A phenylalanine sits among the helices of our target, with leucines and tyrosines for company, giving a binder a hydrophobic patch to aim at. The protein is a site-specific, adenine-specific DNA methyltransferase from Priestia, possibly just one domain of it.

Here is the target: MNKQLMTNLVNTLTKYKDGTGEHDRAIFETFLYGVFDEKNRNYTVIQHLPLLAEVLAEKKRVDLVDDITFANHNAAHELDVHLRELKY

And here is our starting nanobody: QVQLQESGGGLVQPGGSLRLSCAASGLTFRLNAMGWFRQAPGKEREFVAMIGGILGSTDYADSVKGRFTISRDNGKNTVYLQMDSLKPEDTAVYYCAAVTPVIDPSDNFVPQYSWGQGTQVTVSS

Predicted complex (target, then binder):
Amino acid sequence: MNKQLMTNLVNTLTKYKDGTGEHDRAIFETFLYGVFDEKNRNYTVIQHLPLLAEVLAEKKRVDLVDDITFANHNAAHELDVHLRELKY
Amino acid sequence: QVQLQESGGGLVQPGGSLRLSCAASGLTFRLNAMGWFRQAPGKEREFVAMIGGILGSTDYADSVKGRFTISRDNGKNTVYLQMDSLKPEDTAVYYCAAVTPVIDPSDNFVPQYSWGQGTQVTVSS
């Protein structure tokens, strides 16, 4: 997992959370659970949470941590710890 | 591979009801948004209804609100469309859809749509 791919993930989450299109909410939920669900091993995002915290801070989207709690509360808690270390 | 099989279409009188079903395989059903689209002759495919996976949030096209209800049974990997108060304008081929997150060749996270073959609904006297 590199910074550009993590940035692309955050951009996609932002697009569908903030979107006004038909069914954007359902698509957002699909990405949120498809990427962060502890039992879904299709992606390595949860192995790179310090990088995700950095990207969330840079994009000013730390609000997404609350959404991640619904999919994986341990990942969301670990993100909050890293964001505090970045003085957020 | 994602496979979607619709059933339940048919001929019905105006004011009548039908229930469409879509059996899904090749995906982690409980996590994926599922939906229905329709295409009438000479028209583009249009959104009808969508249901989210875990939270089960529903969205409907304005033309079907109050008449159609989308639901899912995660134990049977099946999504349903209950269609009440049917009108001739509802006549179309109805397609089941599943949304899967994928990484495209440009390293973007994008929704991938998978489609069934469709089931015909005809509302006519």
């Amino acid at each position: 997992m590199n910074k550009q791919l993590m940035t692309n993930l955050v951009n996609t989450l932002t697009k569908y959370k903030d979107g006004t299109g038909e069914h954007d909410r359902a698509i957002f939920e699909t990405f949120l659970y498809g990427v962060f669900d502890e039992k879904n091993r299709n992606y390595t995002v949860i192995q790179h949470l310090p990088l995700l915290a950095e990207v969330l801070a840079e994009k000013k989207r730390v609000d997404l941590v609350d959404d991640i709690t619904f999919a994986n509360h341990n990942a969301a808690h670990e993100l909050d710890v890293h964001l505090r270390e970045l003085k957020y | 591979q994602v496979q979607l099989q619709e059933s339940g279409g048919g001929l019905v009188q105006p004011g009548g009801s039908l229930r469409l079903s879509c059996a899904a395989s090749g995906l982690t059903f409980r996590l994926n948004a599922m939906g229905w689209f329709r295409q009438a002759p000479g028209k583009e495919r249009e959104f009808v209804a969508m249901i989210g996976g875990i939270l089960g949030s529903t969205d409907y096209a304005d033309s079907v609100k109050g008449r159609f209800t989308i639901s899912r049974d995660n134990g049977k990997n099946t999504v349903y469309l209950q269609m009440d108060s049917l009108k001739p304008e509802d006549t179309a081929v109805y397609y089941c859809a599943a949304v899967t997150p994928v990484i495209d060749p440009s390293d973007n996270f994008v929704p991938q749509y998978s489609w069934g073959q469709g089931t015909q609904v005809t509302v006519s006297s």

Numbering runs sequentially along each chain, with no antibody scheme. Every structure and binding effect here comes from calculation, not experiment.

That phenylalanine is the target's Phe31, and the nanobody's CDR3 lies against it, while CDR1 and CDR2 meet the stretch around Glu29, Tyr33 and Asp37. Each step mutates the reference, our best design so far. Mutations are always the binder's, and the partners they contact are the target's.

## Step 1: Positions 54 and 109

We change isoleucine 54 to leucine and phenylalanine 109 to tyrosine, and the pair underperforms in silico. In CDR2, Leu54 still rests on Tyr33. In CDR3, Phe109 nestles among Leu5, Asn8, Leu9, Thr12, Phe31 and Tyr43; tyrosine loses Leu5 and Tyr43, perhaps because its hydroxyl fits poorly there. The binder's Arg30 also loses its salt bridge to Asp37.

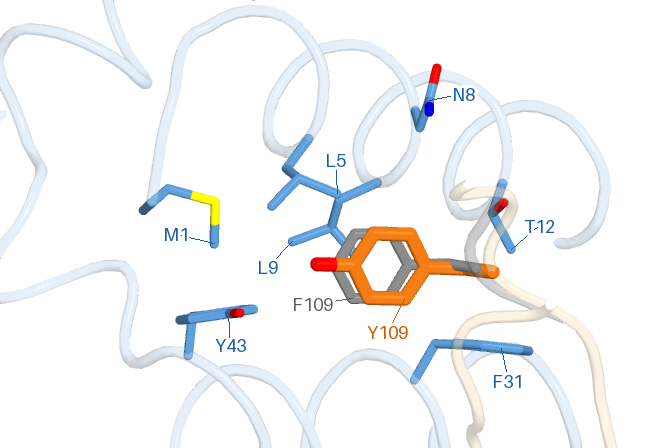
Phenylalanine 109 (old, gray) to tyrosine (new, orange), with target Leu5, Phe31 and Tyr43 in blue. These views use one predicted model apiece and draw its polar contacts as dashes; the text goes by what most predictions agree on, which may be fewer bonds.

## Step 2: Positions 108 and 109

Asparagine 108 to threonine, with phenylalanine 109 to leucine, is predicted to be severely damaging. No reliable binding arrangement emerges. Asn108 only grazes Asn8, so the deeply engaged ring is the likelier loss.

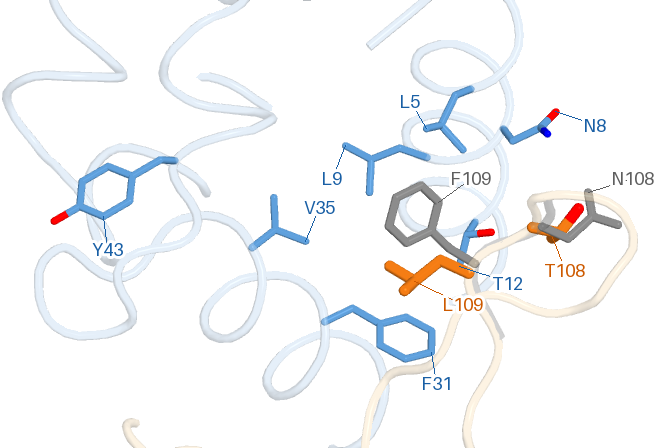
Phenylalanine 109 to leucine and asparagine 108 to threonine, near target Asn8 and Phe31.

## Step 3: Positions 33 and 110

With alanine 33 to glutamine and valine 110 to phenylalanine, the design underperforms in silico. Gln33, in CDR1, extends beyond Ala26 to Ile27 and Thr30, while position 110 still just brushes Phe31. CDR3 gains Phe36 but loses backbone hydrogen bonds to Tyr43 and Thr12, suggesting that added bulk shifts the fit.

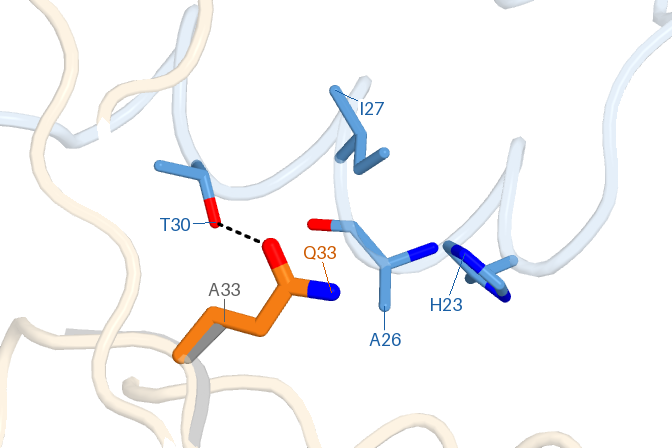
Alanine 33 to glutamine near target Ala26, Ile27 and Thr30, with the old binder overlaid on the new pose.

## Step 4: Positions 55 and 111

Leucine 55 to serine plus proline 111 to tryptophan is predicted to be damaging. Ser55 hydrogen-bonds to Glu29 but abandons Tyr33, and the binder's Ser57 loses its own bond to Glu29. Trp111 gains a hydrogen bond to Tyr16 but leaves Phe31. The new polar contacts apparently cannot repay those losses.

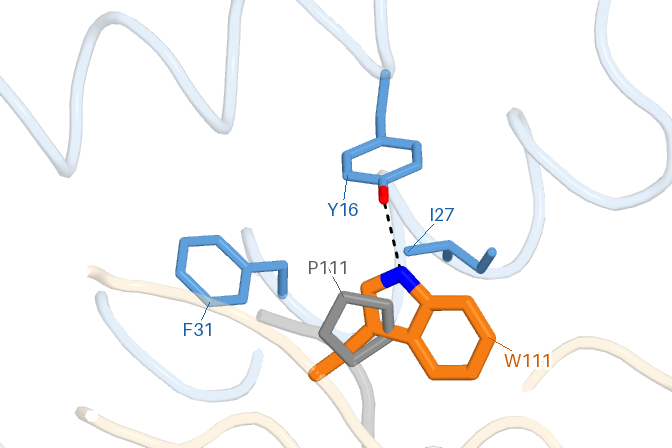
Proline 111 to tryptophan, beside target Tyr16, Ile27 and Phe31.

## Step 5: Positions 109 and 113

Next, phenylalanine 109 to arginine and tyrosine 113 to tryptophan underperform badly in silico. The binder's placement becomes uncertain. Arginine would bring charge into a largely hydrophobic pocket, and tryptophan lacks the hydroxyl that probably bonds Tyr113 to His23.

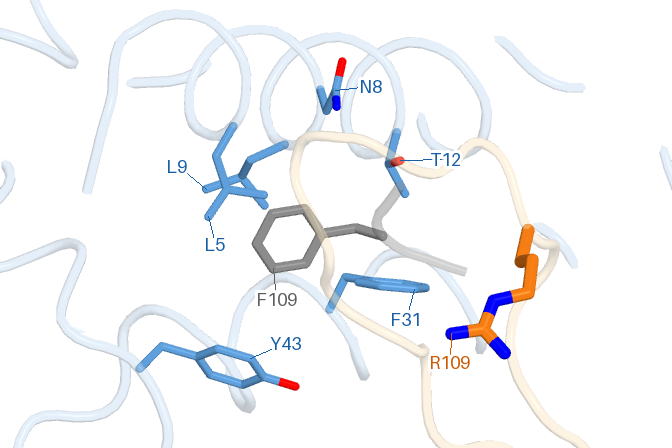
Phenylalanine 109 to arginine near target Leu9 and Phe31, with the variant overlaid on the earlier pose.

## Step 6: Positions 57 and 109

Serine 57 to phenylalanine, alongside phenylalanine 109 to valine, is predicted to be very damaging. No dependable complex results. Phe57 cannot replace serine's side-chain hydrogen bond to Glu29, and valine is probably too short to span the pocket.

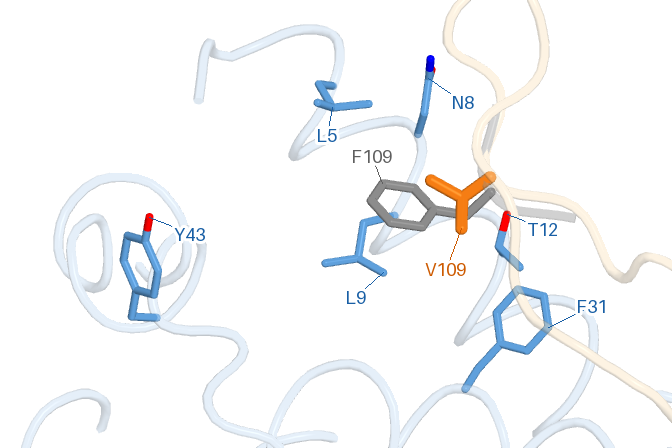
Phenylalanine 109 to valine, among target Leu5, Leu9 and Phe31.

## Step 7: Positions 54 and 110

We try isoleucine 54 to arginine and valine 110 to lysine, which underperform heavily in silico. The docking is too uncertain to read. Both trade hydrophobic side chains for positive charges, near Tyr33 and Phe31 respectively, and we cannot separate their effects.

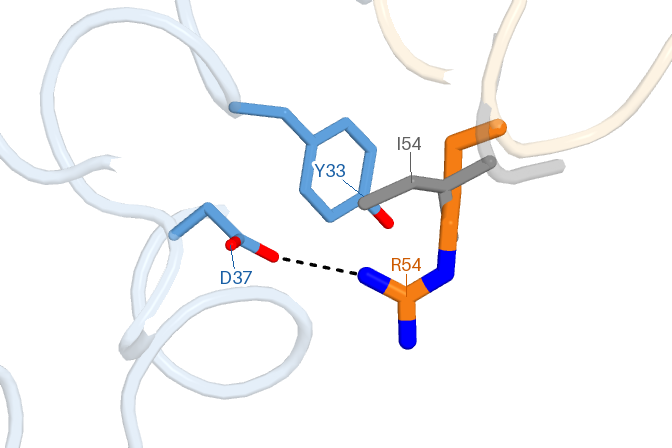
Isoleucine 54 to arginine, near target Tyr33 and Asp37.

## Step 8: Positions 108 and 111

Combining asparagine 108 to threonine with proline 111 to threonine is predicted to be highly damaging. The model cannot settle on a complex. Pro111 lies against Tyr16, Ile27 and Phe31, and may also stiffen CDR3; threonine is more polar and more flexible.

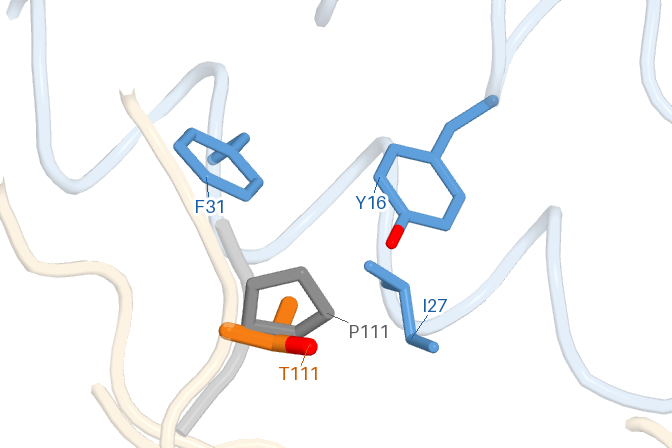
Proline 111 to threonine, beside target Tyr16, Ile27 and Phe31.

## Step 9: Positions 58 and 109

Threonine 58 to serine with phenylalanine 109 to leucine underperforms in silico. Again the placement is unreliable. Thr58 hardly reaches Arg25, so suspicion falls on leucine, which is hydrophobic but lacks the ring's broad face.

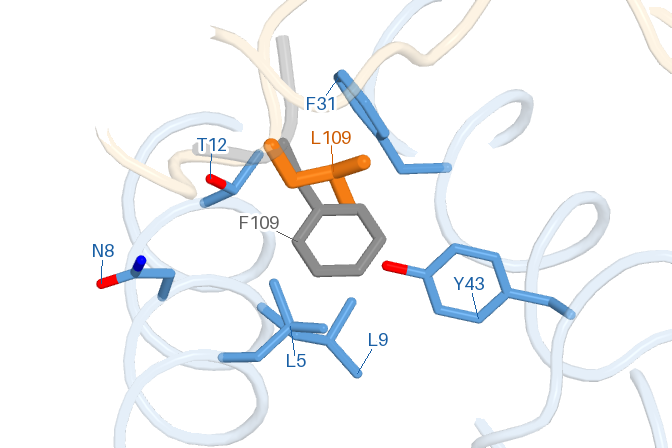
Phenylalanine 109 to leucine, among target Leu5, Phe31 and Tyr43.

## Step 10: Positions 30 and 56

Arginine 30 to serine and glycine 56 to arginine are predicted to be tolerated, leaving the reference in place. CDR1 loses its salt bridge to Asp37, and Arg56, like glycine, only skims Glu29. The bridge may be dispensable, or the added charge may compensate.

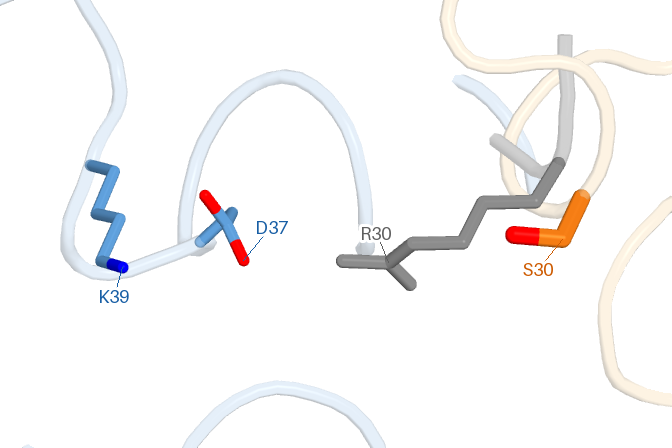
Arginine 30 to serine, near target Asp37 and Lys39.

## Step 11: Positions 109 and 113

When phenylalanine 109 to leucine accompanies tyrosine 113 to arginine, the design underperforms sharply in silico. No trustworthy arrangement appears. Both the ring against Phe31 and the tyrosine bonded to His23 are gone, and either could matter.

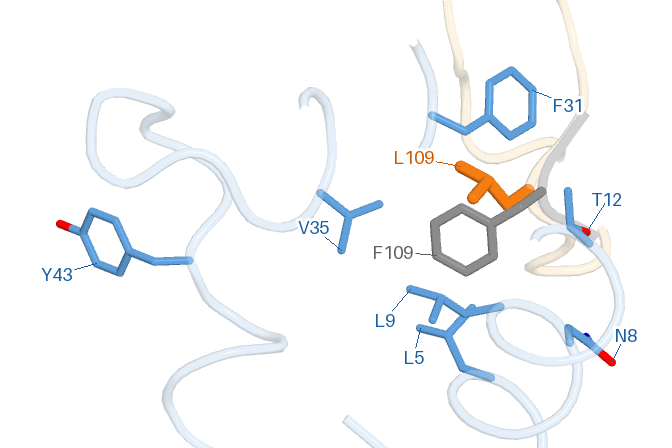
Phenylalanine 109 to leucine, near target Leu9, Thr12 and Phe31.

## Step 12: Positions 52 and 54

Glycine 52 to serine with isoleucine 54 to arginine outperforms the reference in silico. Where glycine scarcely meets Ala26 and Glu29, serine sits against both and hydrogen-bonds to Glu29. Arg54 keeps Tyr33 and adds a salt bridge to Asp37. Both mutations carry forward. Since arginine can work here, Lys110 becomes the likelier problem in step 7.

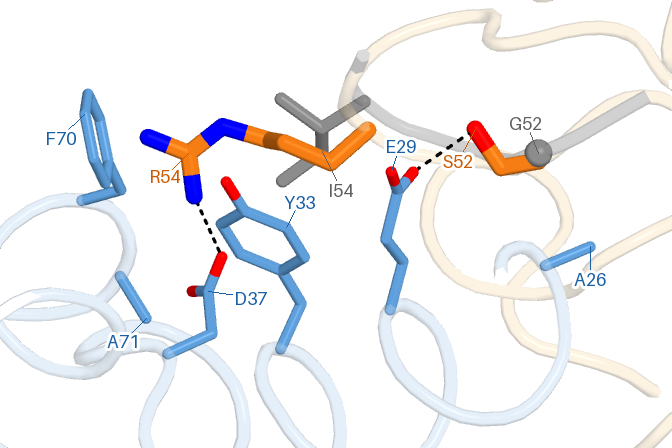
Glycine 52 to serine and isoleucine 54 to arginine, with target Ala26, Glu29, Tyr33 and Asp37.

## Step 13: Positions 54 and 99

Arginine 54 to isoleucine, with valine 99 to isoleucine, is predicted to be advantageous. Position 54 surrenders its salt bridge but holds Tyr33. In CDR3, Ile99 adds a faint touch on His23 to those on Ile27 and Thr30. It may fill space better, though such light contacts hardly explain the gain. This becomes the reference, with Ser52 retained.

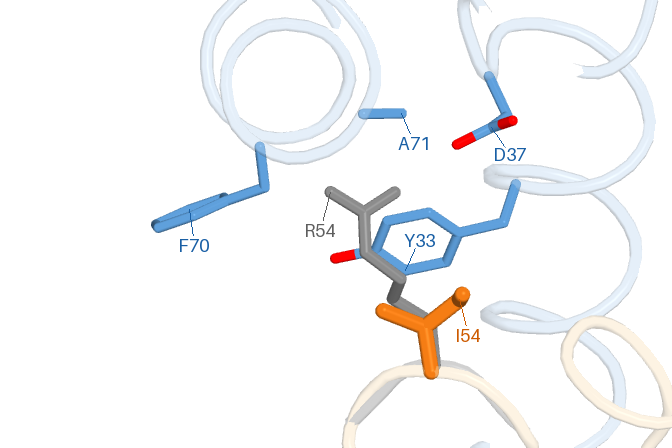
Arginine 54 to isoleucine, near target Tyr33 and Asp37.

## Step 14: Positions 55 and 109

Leucine 55 to isoleucine and phenylalanine 109 to tyrosine together underperform in silico. Ile55 keeps Glu29 and Tyr33 and adds Phe70. Tyr109 again loses Leu5 and Tyr43, and the binder's Pro101 loses its backbone bond to Tyr43, as it also does in step 1. That repetition points toward the hydroxyl.

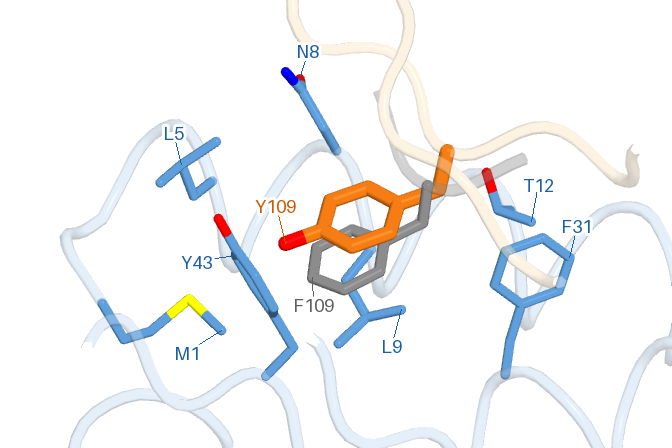
Phenylalanine 109 to tyrosine, among target Leu5, Phe31 and Tyr43.

## Step 15: Positions 99 and 103

Isoleucine 99 to arginine plus isoleucine 103 to threonine is predicted to be strongly damaging. We get no credible docking. Arginine may crowd a charge against Ile27, while threonine offers Tyr43 less hydrophobic surface.

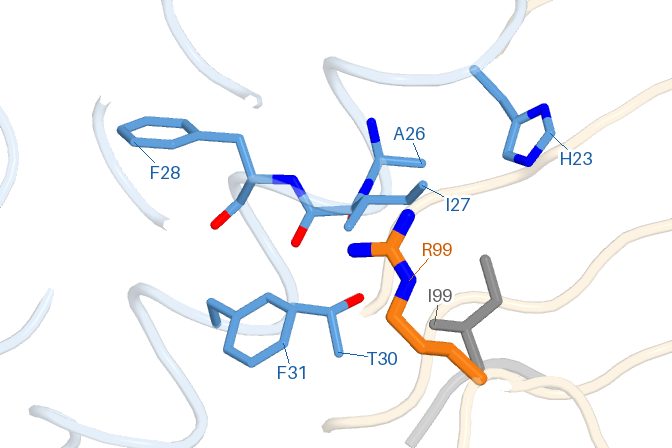
Isoleucine 99 to arginine near target His23, Ile27 and Thr30, with the variant overlaid on the earlier pose.

## Step 16: Positions 30 and 107

Arginine 30 to alanine with aspartate 107 to glutamate underperforms in silico. Ala30 gives up Asp37 and Lys39; Glu107 keeps the backbone bond to Asn8 but slips off Leu5. Step 10 tolerates losing Arg30, hinting at glutamate, although the background and replacement differ.

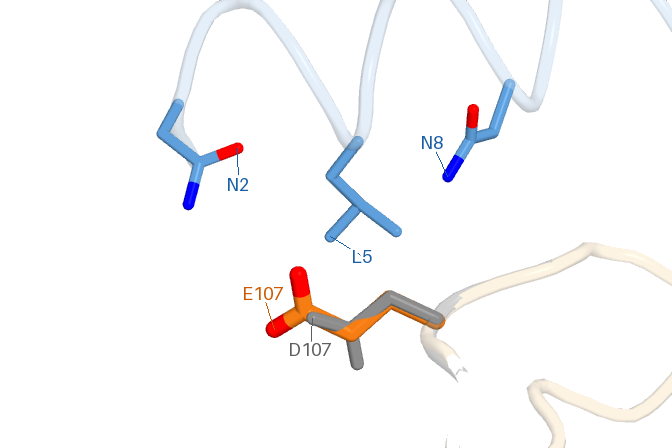
Aspartate 107 to glutamate, near target Leu5 and Asn8.

## What this target wants

The overall best comes from step 13, carrying glycine 52 to serine and valine 99 to isoleucine. It far outperforms the start in silico, with moderate confidence in the modelled interface.

Its sequence is: QVQLQESGGGLVQPGGSLRLSCAASGLTFRLNAMGWFRQAPGKEREFVAMISGILGSTDYADSVKGRFTISRDNGKNTVYLQMDSLKPEDTAVYYCAAITPVIDPSDNFVPQYSWGQGTQVTVSS

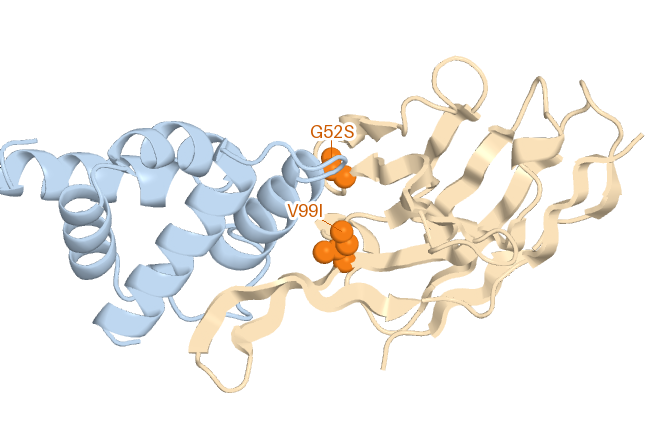
The final complex, target pale blue and binder pale orange, with side chains that differ from the start as orange spheres.

Because mutations come in pairs, individual preferences remain inferences. The predictions favor phenylalanine at binder position 109, filling the pocket around target Phe31, supported by Pro101, Ile103 and Pro111. They favor small hydrogen-bond donors at 52 and 57 facing target Glu29, and aliphatic side chains at 54 and 55 against target Tyr33. Elsewhere on the binder, they favor alanine at 33, isoleucine at 99, aspartate at 107 and tyrosine at 113.

They disfavor shrinking or hydroxylating the ring at 109, placing positive charge at 99, 109 or 110, and adding bulk that disturbs CDR3's backbone hydrogen bonds. Salt bridges to target Asp37 appear less important than a close hydrophobic fit.